Designing a nanobody against a phage N-6-adenine-methyltransferase

The target, a phage N-6-adenine-methyltransferase or one domain of it: MINKALFSSNRKDWETPQELFNSLNSEFHFTLDAAANQYNHKCSKYYTVEDNGLLQDWSNETVFINPPYGNELKAWVRKAYYQNRIHNNLIVMLLPARTDTKWFHTYINNHAEIRFLKGRIKFVGAKYSAPFPSMVIIFHPQFDSIPEVDPDFAPVSESF

The starting nanobody, numbered sequentially rather than by an antibody scheme: QVQLQESGGGLVQAGDSLRLSCAASGRILGTGNMGWFRQAPGKEREFVAASGETDYIADSVKGRFTISRNNAKNTVYLQMNSLKPEDTAVYYCVAEVWYDDDDSGGIGLENYWGQGTQVTVSS

Here is the predicted structure of the unmutated complex.
């Protein structure tokens, strides 16, 4: 019994702390939670795992996203980038601060406002604060006043 | 990928001490609970000790075994004193590990188990 509880951590979701969401929502007034479930959604309009927010159209929404942080993470970042560029809508993501990744330099750097969070987030239901820093990424309407740059600074091309 | 490496097992006499080590290596962002289970021949695997926000020691070894860790090395230690023949078992390390997914640049949290190290206590 006790050994089950100590080593039963196999988390599939990292639910956003309510105070953090409330702070962002007071600023941005979100209309859509694109990566939610019926028990932990932060907006009245939301997409669940079954809906798959990656397949949905986010036009005419002010979007909040705390995506799954596993192997699909870069797909969520890419979709947010293109939805913002195509539809000129406000999209806010809560992400691990992985500034060393190709998806950060391709889709976020020079394309979005970046806010690095102080401290470590204790996600809802977690035993411990996350062992990684977090950032809030804001794709603003009409952010294209920053010049586009080649997302690959290195001369060697890489696959996504 | 993450691997757990146990060391420090062996054959000892009753009353002796051993120190087991378990190091987590790979693309690791951090660890949660780390600990030890053991399995004697013909018996079910049982909890021995874990270190995390607080330490836990099984009643059967309390007062004889202590647990410690070095977070900078992602390593947990089991100090086993006053060993008895009934402590004879394969000792398995277990850890909750936040890992870095190389292909996606993402982050996961999983439980990992070592291959086990044999401790044999002769009378």
């Amino acid at each position: 019994m006790i050994n089950k509880a100590l080593f039963s951590s196999n988390r599939k979701d990292w639910e956003t702390p309510q105070e953090l969401f409330n702070s962002l929502n007071s600023e941005f007034h979100f209309t859509l939670d694109a990566a939610a479930n019926q028990y932990n959604h932060k907006c009245s309009k939301y997409y669940t795992v079954e809906d798959n927010g990656l397949l949905q159209d986010w036009s005419n929404e002010t979007v909040f996203i705390n995506p799954p942080y596993g192997n699909e993470l870069k797909a969520w970042v890419r979709k947010a980038y293109y939805q913002n560029r195509i539809h000129n809508n406000l999209i806010v993501m809560l992400l691990p601060a992985r500034t060393d990744t190709k998806w950060f330099h391709t889709y976020i750097n020079n394309h979005a406002e970046i806010r690095f969070l102080k401290g470590r987030i204790k996600f809802v239901g977690a035993k411990y604060s996350a062992p990684f820093p977090s950032m809030v990424i804001i794709f603003h309407p009409q952010f294209d006043s920053i010049p586009e740059v080649d997302p690959d600074f290195a001369p060697v091309s890489e696959s996504f | 990928q993450v691997q757990l490496q146990e060391s420090g097992g062996g054959l000892v006499q009753a009353g002796d001490s051993l120190r087991l080590s378990c190091a987590a290596s790979g693309r690791i962002l951090g660890t949660g609970n780390m600990g030890w289970f053991r399995q004697a021949p013909g018996k079910e695997r049982e909890f021995v000790a874990a270190s995390g926000e607080t330490d836990y020691i099984a009643d059967s070894v309390k007062g004889r075994f202590t647990i410690s860790r070095n977070n900078a090395k992602n390593t947990v230690y089991l100090q086993m004193n006053s060993l008895k023949p009934e402590d004879t078992a394969v000792y398995y390390c277990v850890a909750e590990v936040w890992y870095d997914d190389d292909d996606s640049g993402g982050i996961g949290l999983e439980n990992y188990w070592g291959q086990g190290t044999q401790v044999t206590v002769s009378s």

All structures and outcomes here are computed predictions, and none has been confirmed by experiment.

What does M34→Q, a polar replacement for methionine in the binder's CDR1, do to the starting design? Prediction: the candidate ranks about the same. Neither version settles reliably on the target, so there are no contacts to interpret, and the start remains the baseline.

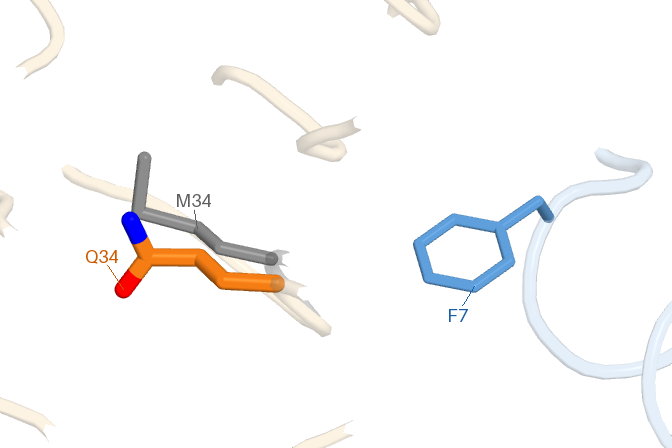
M34→Q near target F7, with the old side chain gray, the new one orange and target residues blue. Here and below, any dashes link polar atoms that lie close in one sampled model; the text goes by what most predictions agree on, which may be fewer bonds.

What about G35→M, which adds a long side chain next door? Prediction: it ranks lower and is dropped. The binder's placement is uncertain both before and after, leaving the decline unexplained.

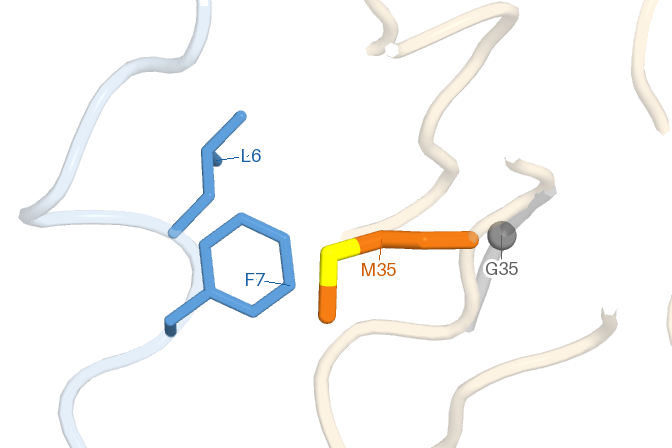
G35→M near target L6 and F7, with the old binder laid onto the new pose.

How does a negative charge in CDR1, N33→D, fare? Prediction: the candidate ranks far higher and becomes the baseline. A well-defined complex appears, in which binder D33 rests against target L6 and F7, hydrogen-bonds to the F7 backbone and to Y128, and forms a salt bridge with K127. Aspartate has nearly the shape of asparagine, so its charge, paired with that lysine, is the likely reason.

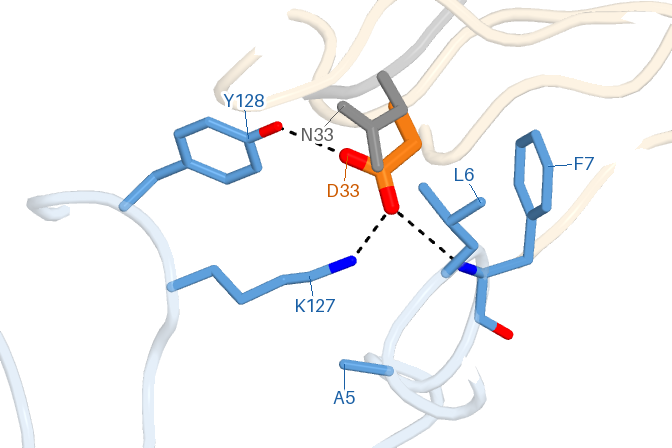
N33→D with target L6, F7, K127 and Y128.

In CDR2, what follows from shortening an acid with E53→D? Prediction: the candidate is expected to bind more weakly, and the baseline stands. Binder E53 lies against target Y128 and makes a backbone hydrogen bond to it. D53 keeps both contacts and adds a salt bridge with target K127, so the contacts do not account for the loss.

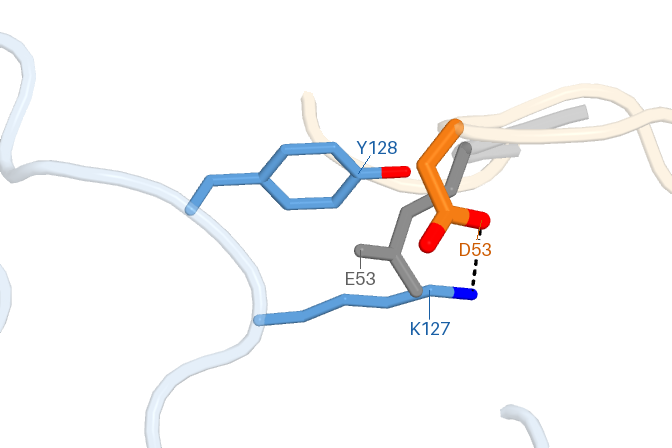
E53→D beside target K127 and Y128.

Suppose hydrophobic replacements enter all three CDRs, as G35→F/A50→F/Y56→L/N111→I? Prediction: the candidate ranks far lower and is discarded. It has no dependable placement. In the baseline, all four positions border target L6 or F7, and binder N111 hydrogen-bonds to the F7 backbone. Two new rings may crowd this patch, and isoleucine's side chain cannot make that bond, but the effects cannot be separated.

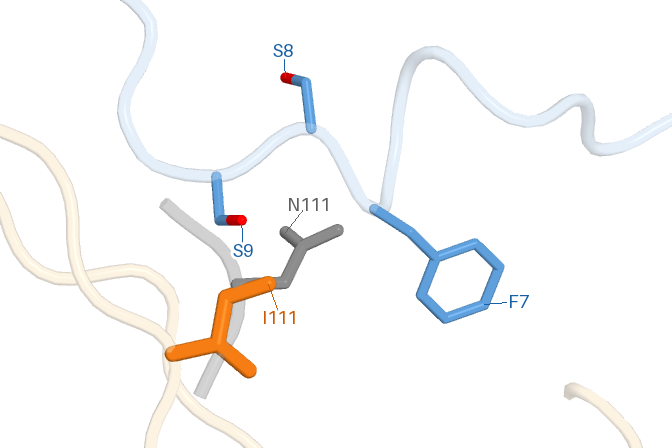
N111→I near target F7, S8 and S9.

What does a small amide side chain do in CDR1, through G32→N? Prediction: the ranking is essentially unchanged, as is the baseline. Binder N32 sits against target Y128, which glycine only grazes. However, binder D33 loses its bond to the target F7 backbone, and binder A50 and E96 slip off target L6 and F7 respectively, perhaps cancelling the gain.

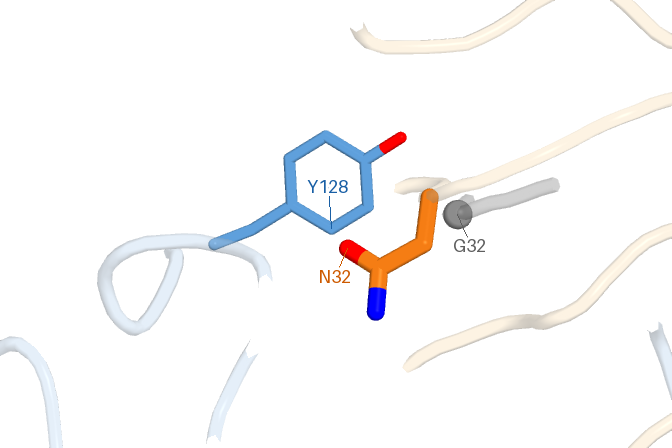
G32→N next to target Y128.

How does D33→N/S104→Y/I107→S/L109→A, spanning CDR1 and CDR3, compare? Prediction: it is expected to bind far worse and is set aside. No clear complex forms. The candidate gives up the charge facing target K127 and shrinks two hydrophobic residues: binder I107, which covers target P96 and F132, and binder L109, which meets target S9 and W14. It also puts a bulky ring where binder S104 touches target N71. Any of these could contribute.

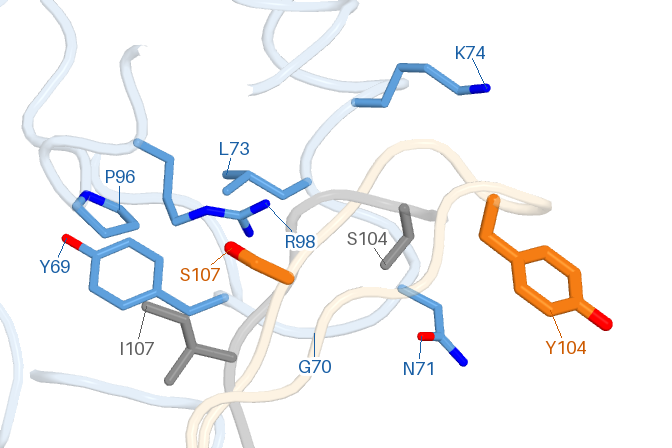
I107→S and S104→Y among target Y69, N71, K74, P96 and R98.

And A50→G/G52→H/D100→F/D102→S, across CDR2 and CDR3? Prediction: this candidate ranks lower and is not kept. Its position on the target becomes uncertain. Glycine removes the methyl group that binder A50 sets against target L6 and F7, while histidine adds bulk near target Y128. The two binder aspartates contribute little direct contact, with only D100 brushing target R98. No single replacement can be blamed.

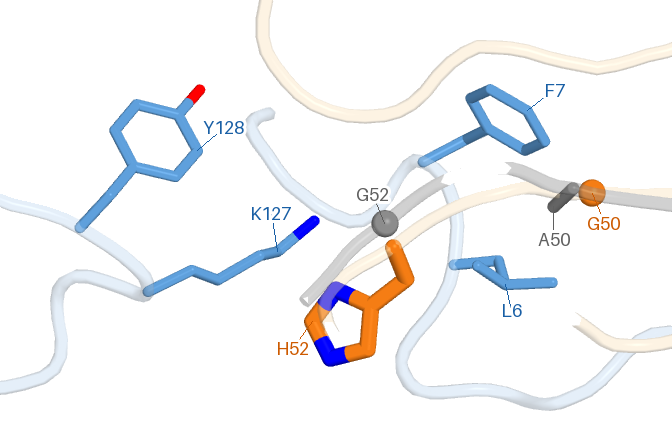
G52→H and A50→G near target L6, F7, K127 and Y128.

What happens with V94→M/E96→Y/W98→I/G105→I, all in CDR3? Prediction: binding is modelled as far weaker, so the baseline stays. The defined arrangement disappears. In the baseline, binder V94 touches target F7, binder E96 hydrogen-bonds to target S8 and S9 and pairs with K127, and binder W98 spans target W14, P131 and F132. Binder G105 makes a backbone bond to target R98. Losing an acid, a broad ring and a flexible glycine together plausibly disturbs too much.

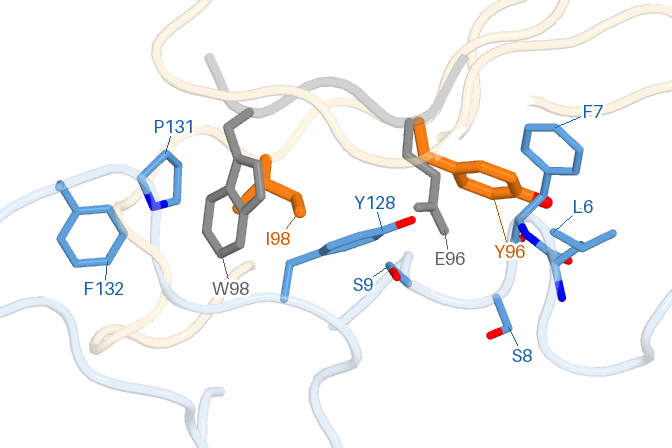
E96→Y and W98→I near target F7, S8, S9, P131 and F132, with the variant laid onto the earlier design's pose.

What if a CDR3 leucine becomes an acid, L109→E? Prediction: the candidate ranks lower and is left behind. Binder residue 109 leaves target S9 and W14 for R11, and binder N111 gains a backbone bond to target N10. Meanwhile, binder D33 and E96 lose bonds to the target backbone at F7 and S8, and binder A50 leaves target L6. The new contacts seem to come at the expense of the hold on this loop.

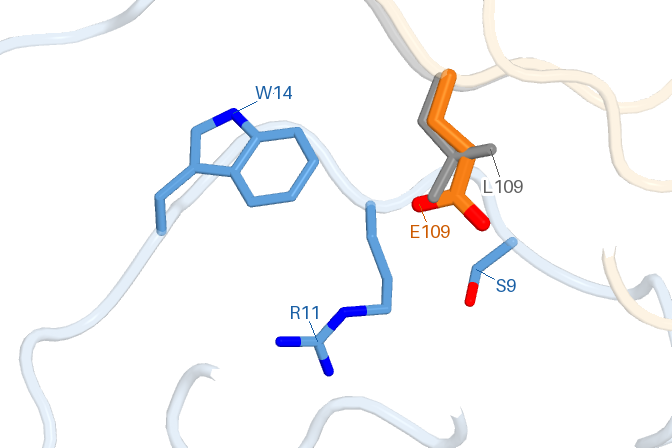
L109→E with target S9, R11 and W14.

Where does D33→Y/G105→W/I107→S/L109→Y, in CDR1 and CDR3, leave the design? Prediction: far lower in the ranking, with the baseline retained. The binder no longer docks convincingly. Tyrosine cannot reproduce binder D33's salt bridge to target K127, serine offers less surface to target P96 and F132, and the large rings at binder 105 and 109 may not fit. Their individual shares are unknown.

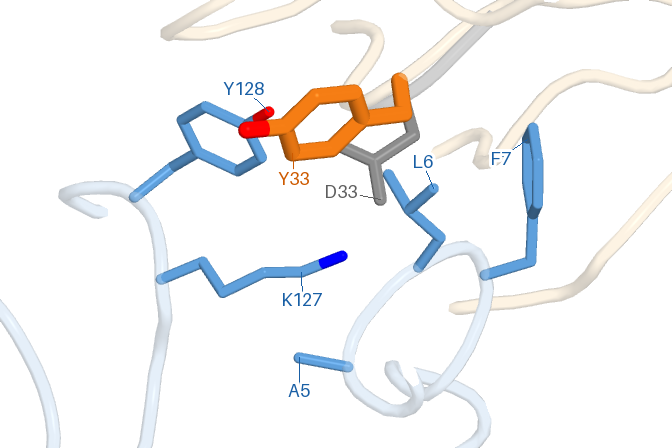
D33→Y near target L6, F7, K127 and Y128, with the variant laid onto the earlier design's pose.

What comes of the conservative set L29→I/G32→N/E53→D/D55→N in CDR1 and CDR2? Prediction: the candidate is expected to bind more tightly, and all four replacements enter the baseline. Binder I29 and N32 turn glancing contacts with target P131 and Y128 into fuller ones. Binder D53 adds a salt bridge to target K127, while position 55 makes no lasting contact either way. Alone, G32→N is neutral and E53→D unfavorable, so the gain may come from the other two or from the combination.

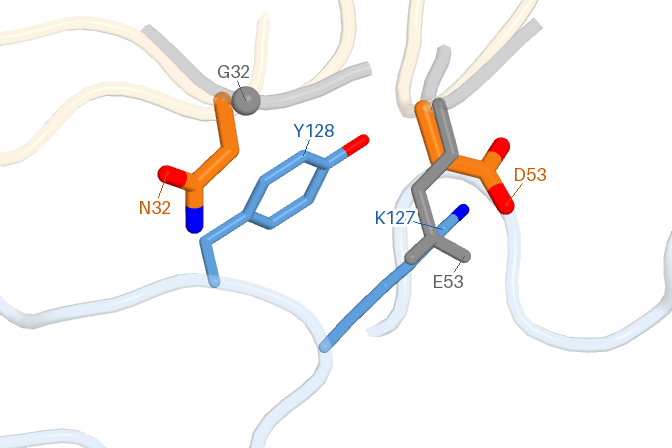
E53→D and G32→N with target K127 and Y128.

How does an aromatic ring fare in CDR3, with G108→F? Prediction: it ranks higher and joins the baseline. Glycine makes no persistent contact, whereas binder F108 lies over target G70 and N71. A target glycine leaves the backbone exposed, which may suit a flat ring. Binder D100 also settles against target R98. Together these appear to outweigh a lost backbone bond between binder I107 and target G70, and a new approach of like charges between binder D102 and target D100.

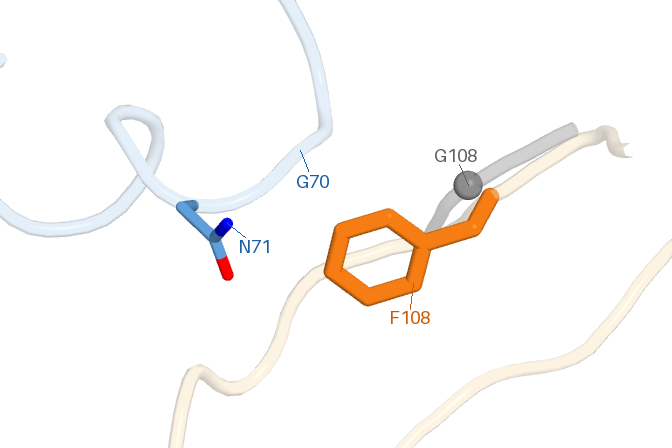
G108→F with target G70 and N71.

What about the neighboring replacement L109→N? Prediction: there is no appreciable change in rank, and leucine stays. In this baseline, binder L109 only skims target S9, and asparagine makes closer contact with it. With little hydrophobic contact left to lose, the position apparently tolerates a neutral polar residue.

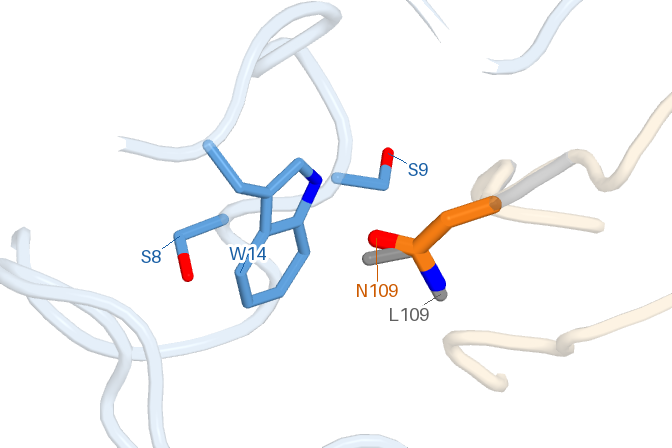
L109→N near target S8, S9 and W14.

What follows when D101→Y trades a CDR3 acid for a ring? Prediction: the candidate is expected to bind worse and is passed over. Binder D101 lightly touches target R98, and tyrosine only brushes target N71. Binder D100 also loses its contact with target R98, and binder G105 its backbone bond to target W103. The aspartate may matter mainly by maintaining the loop's shape.

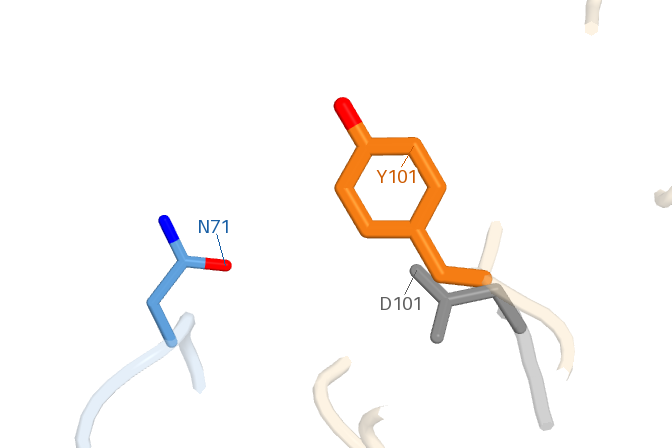
D101→Y near target N71.

Further along CDR3, what does G105→L do? Prediction: it ranks far lower, and glycine is retained. The backbone bond from binder G105 to target W103 gives way to faint contacts with target L73 and W103. Binder G106 and D100 lose their hold on target R98 too. The loop probably needs glycine's small size or flexibility here, which fits the poor showing of the combinations carrying isoleucine or tryptophan at this position.

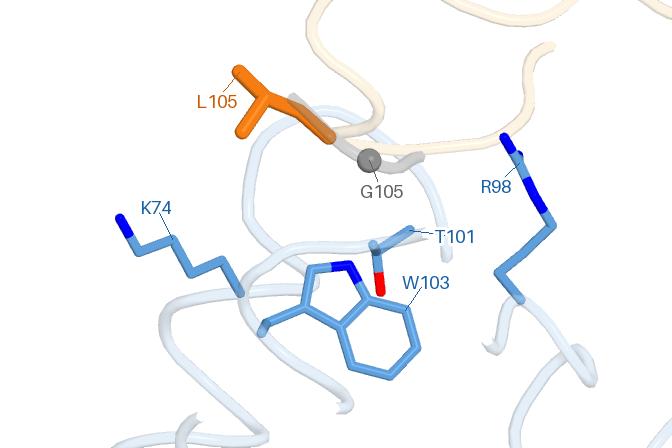
G105→L among target K74, R98, T101 and W103.

How does the CDR3 combination D101→Q/G105→Q/G106→L/N111→I perform? Prediction: binding is modelled as far worse, and the baseline holds. The complex is no longer well defined. Both replaced glycines make backbone bonds in the baseline, to target W103 and R98. The candidate also loses the charge near target R98 and the amide that bonds to target F7. The result is consistent with a need for glycine at binder 105 but does not isolate it.

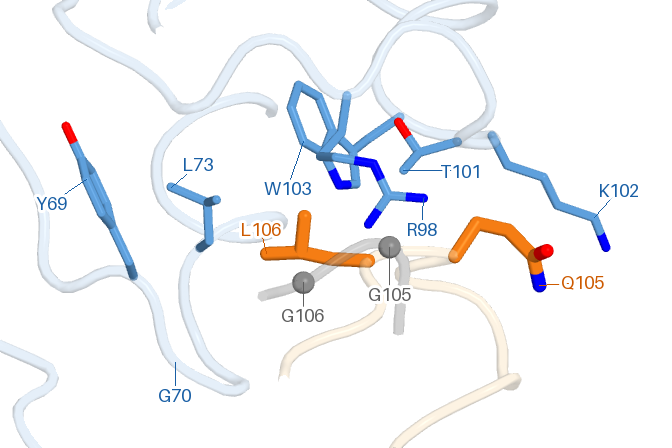
G106→L and G105→Q near target Y69, L73, R98 and W103.

What happens when I29→L/N32→G/D33→N/D53→E restores four starting residues in CDR1 and CDR2? Prediction: the candidate ranks lower and is not adopted. Contacts with target P131 and Y128 thin out. Binder N33 still touches target F7 and bonds to the L6 backbone, but lacks the salt bridge to K127 and the bond to Y128. Binder E53 keeps touching target K127 but loses the backbone bond to Y128. The complex persists without binder D33 in this background, though the cost of each reversal is unresolved.

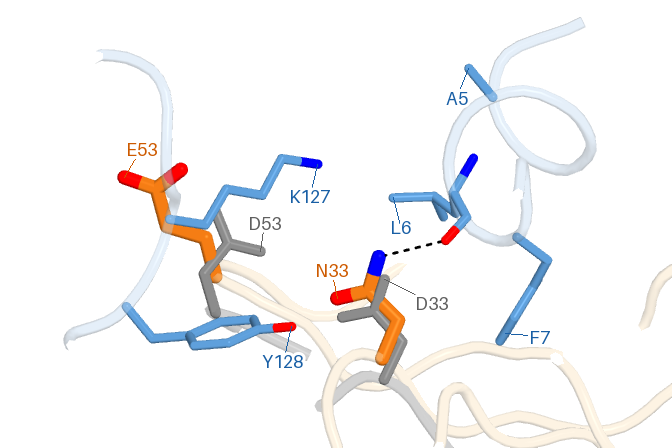
D33→N and D53→E with target L6, F7, K127 and Y128.

The best design carries L29→I/G32→N/N33→D/E53→D/D55→N/G108→F. It ranks far higher than the start, and its interface is predicted with moderate confidence.

Its sequence: QVQLQESGGGLVQAGDSLRLSCAASGRIIGTNDMGWFRQAPGKEREFVAASGDTNYIADSVKGRFTISRNNAKNTVYLQMNSLKPEDTAVYYCVAEVWYDDDDSGGIFLENYWGQGTQVTVSS

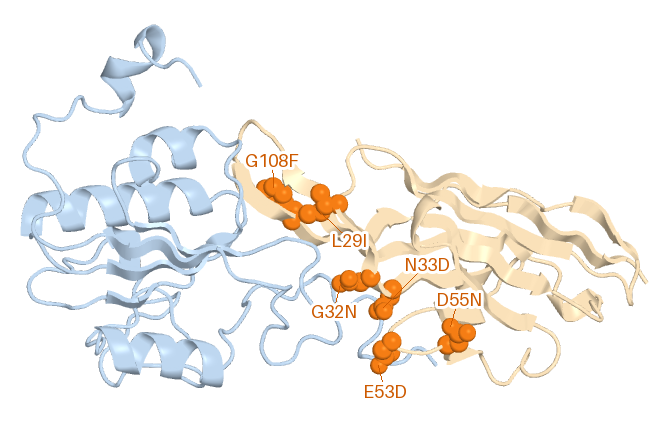
The final complex, with the target pale blue, the binder pale orange and side chains that differ from the start as orange spheres.

So what does this target want from a binder? The predictions most clearly favor aspartate at binder 33, where it reaches target K127, Y128 and the F7 backbone, and phenylalanine at 108, over target G70 and N71. They favor binder I29, N32, D53 and N55 as a group.

In the modelled interface, target L6 and F7 are enclosed by binder framework residues F37 and F47 together with A50, Y56 and V94, while binder E96 and N111 bond to the backbone of that target loop. Binder W98 and I107 provide hydrophobic cover around target W14, P96, P131 and F132. These roles rest on contacts and combined replacements, so they are less certain.

Near target R98 and W103, the predictions favor keeping the binder's acidic D100 and D101 and its flexible G105 and G106, with direct support at 101 and 105. They argue against bulk at binder 105, tyrosine at 101 and glutamate at 109, and suggest caution with large side chains crowded around target L6 and F7.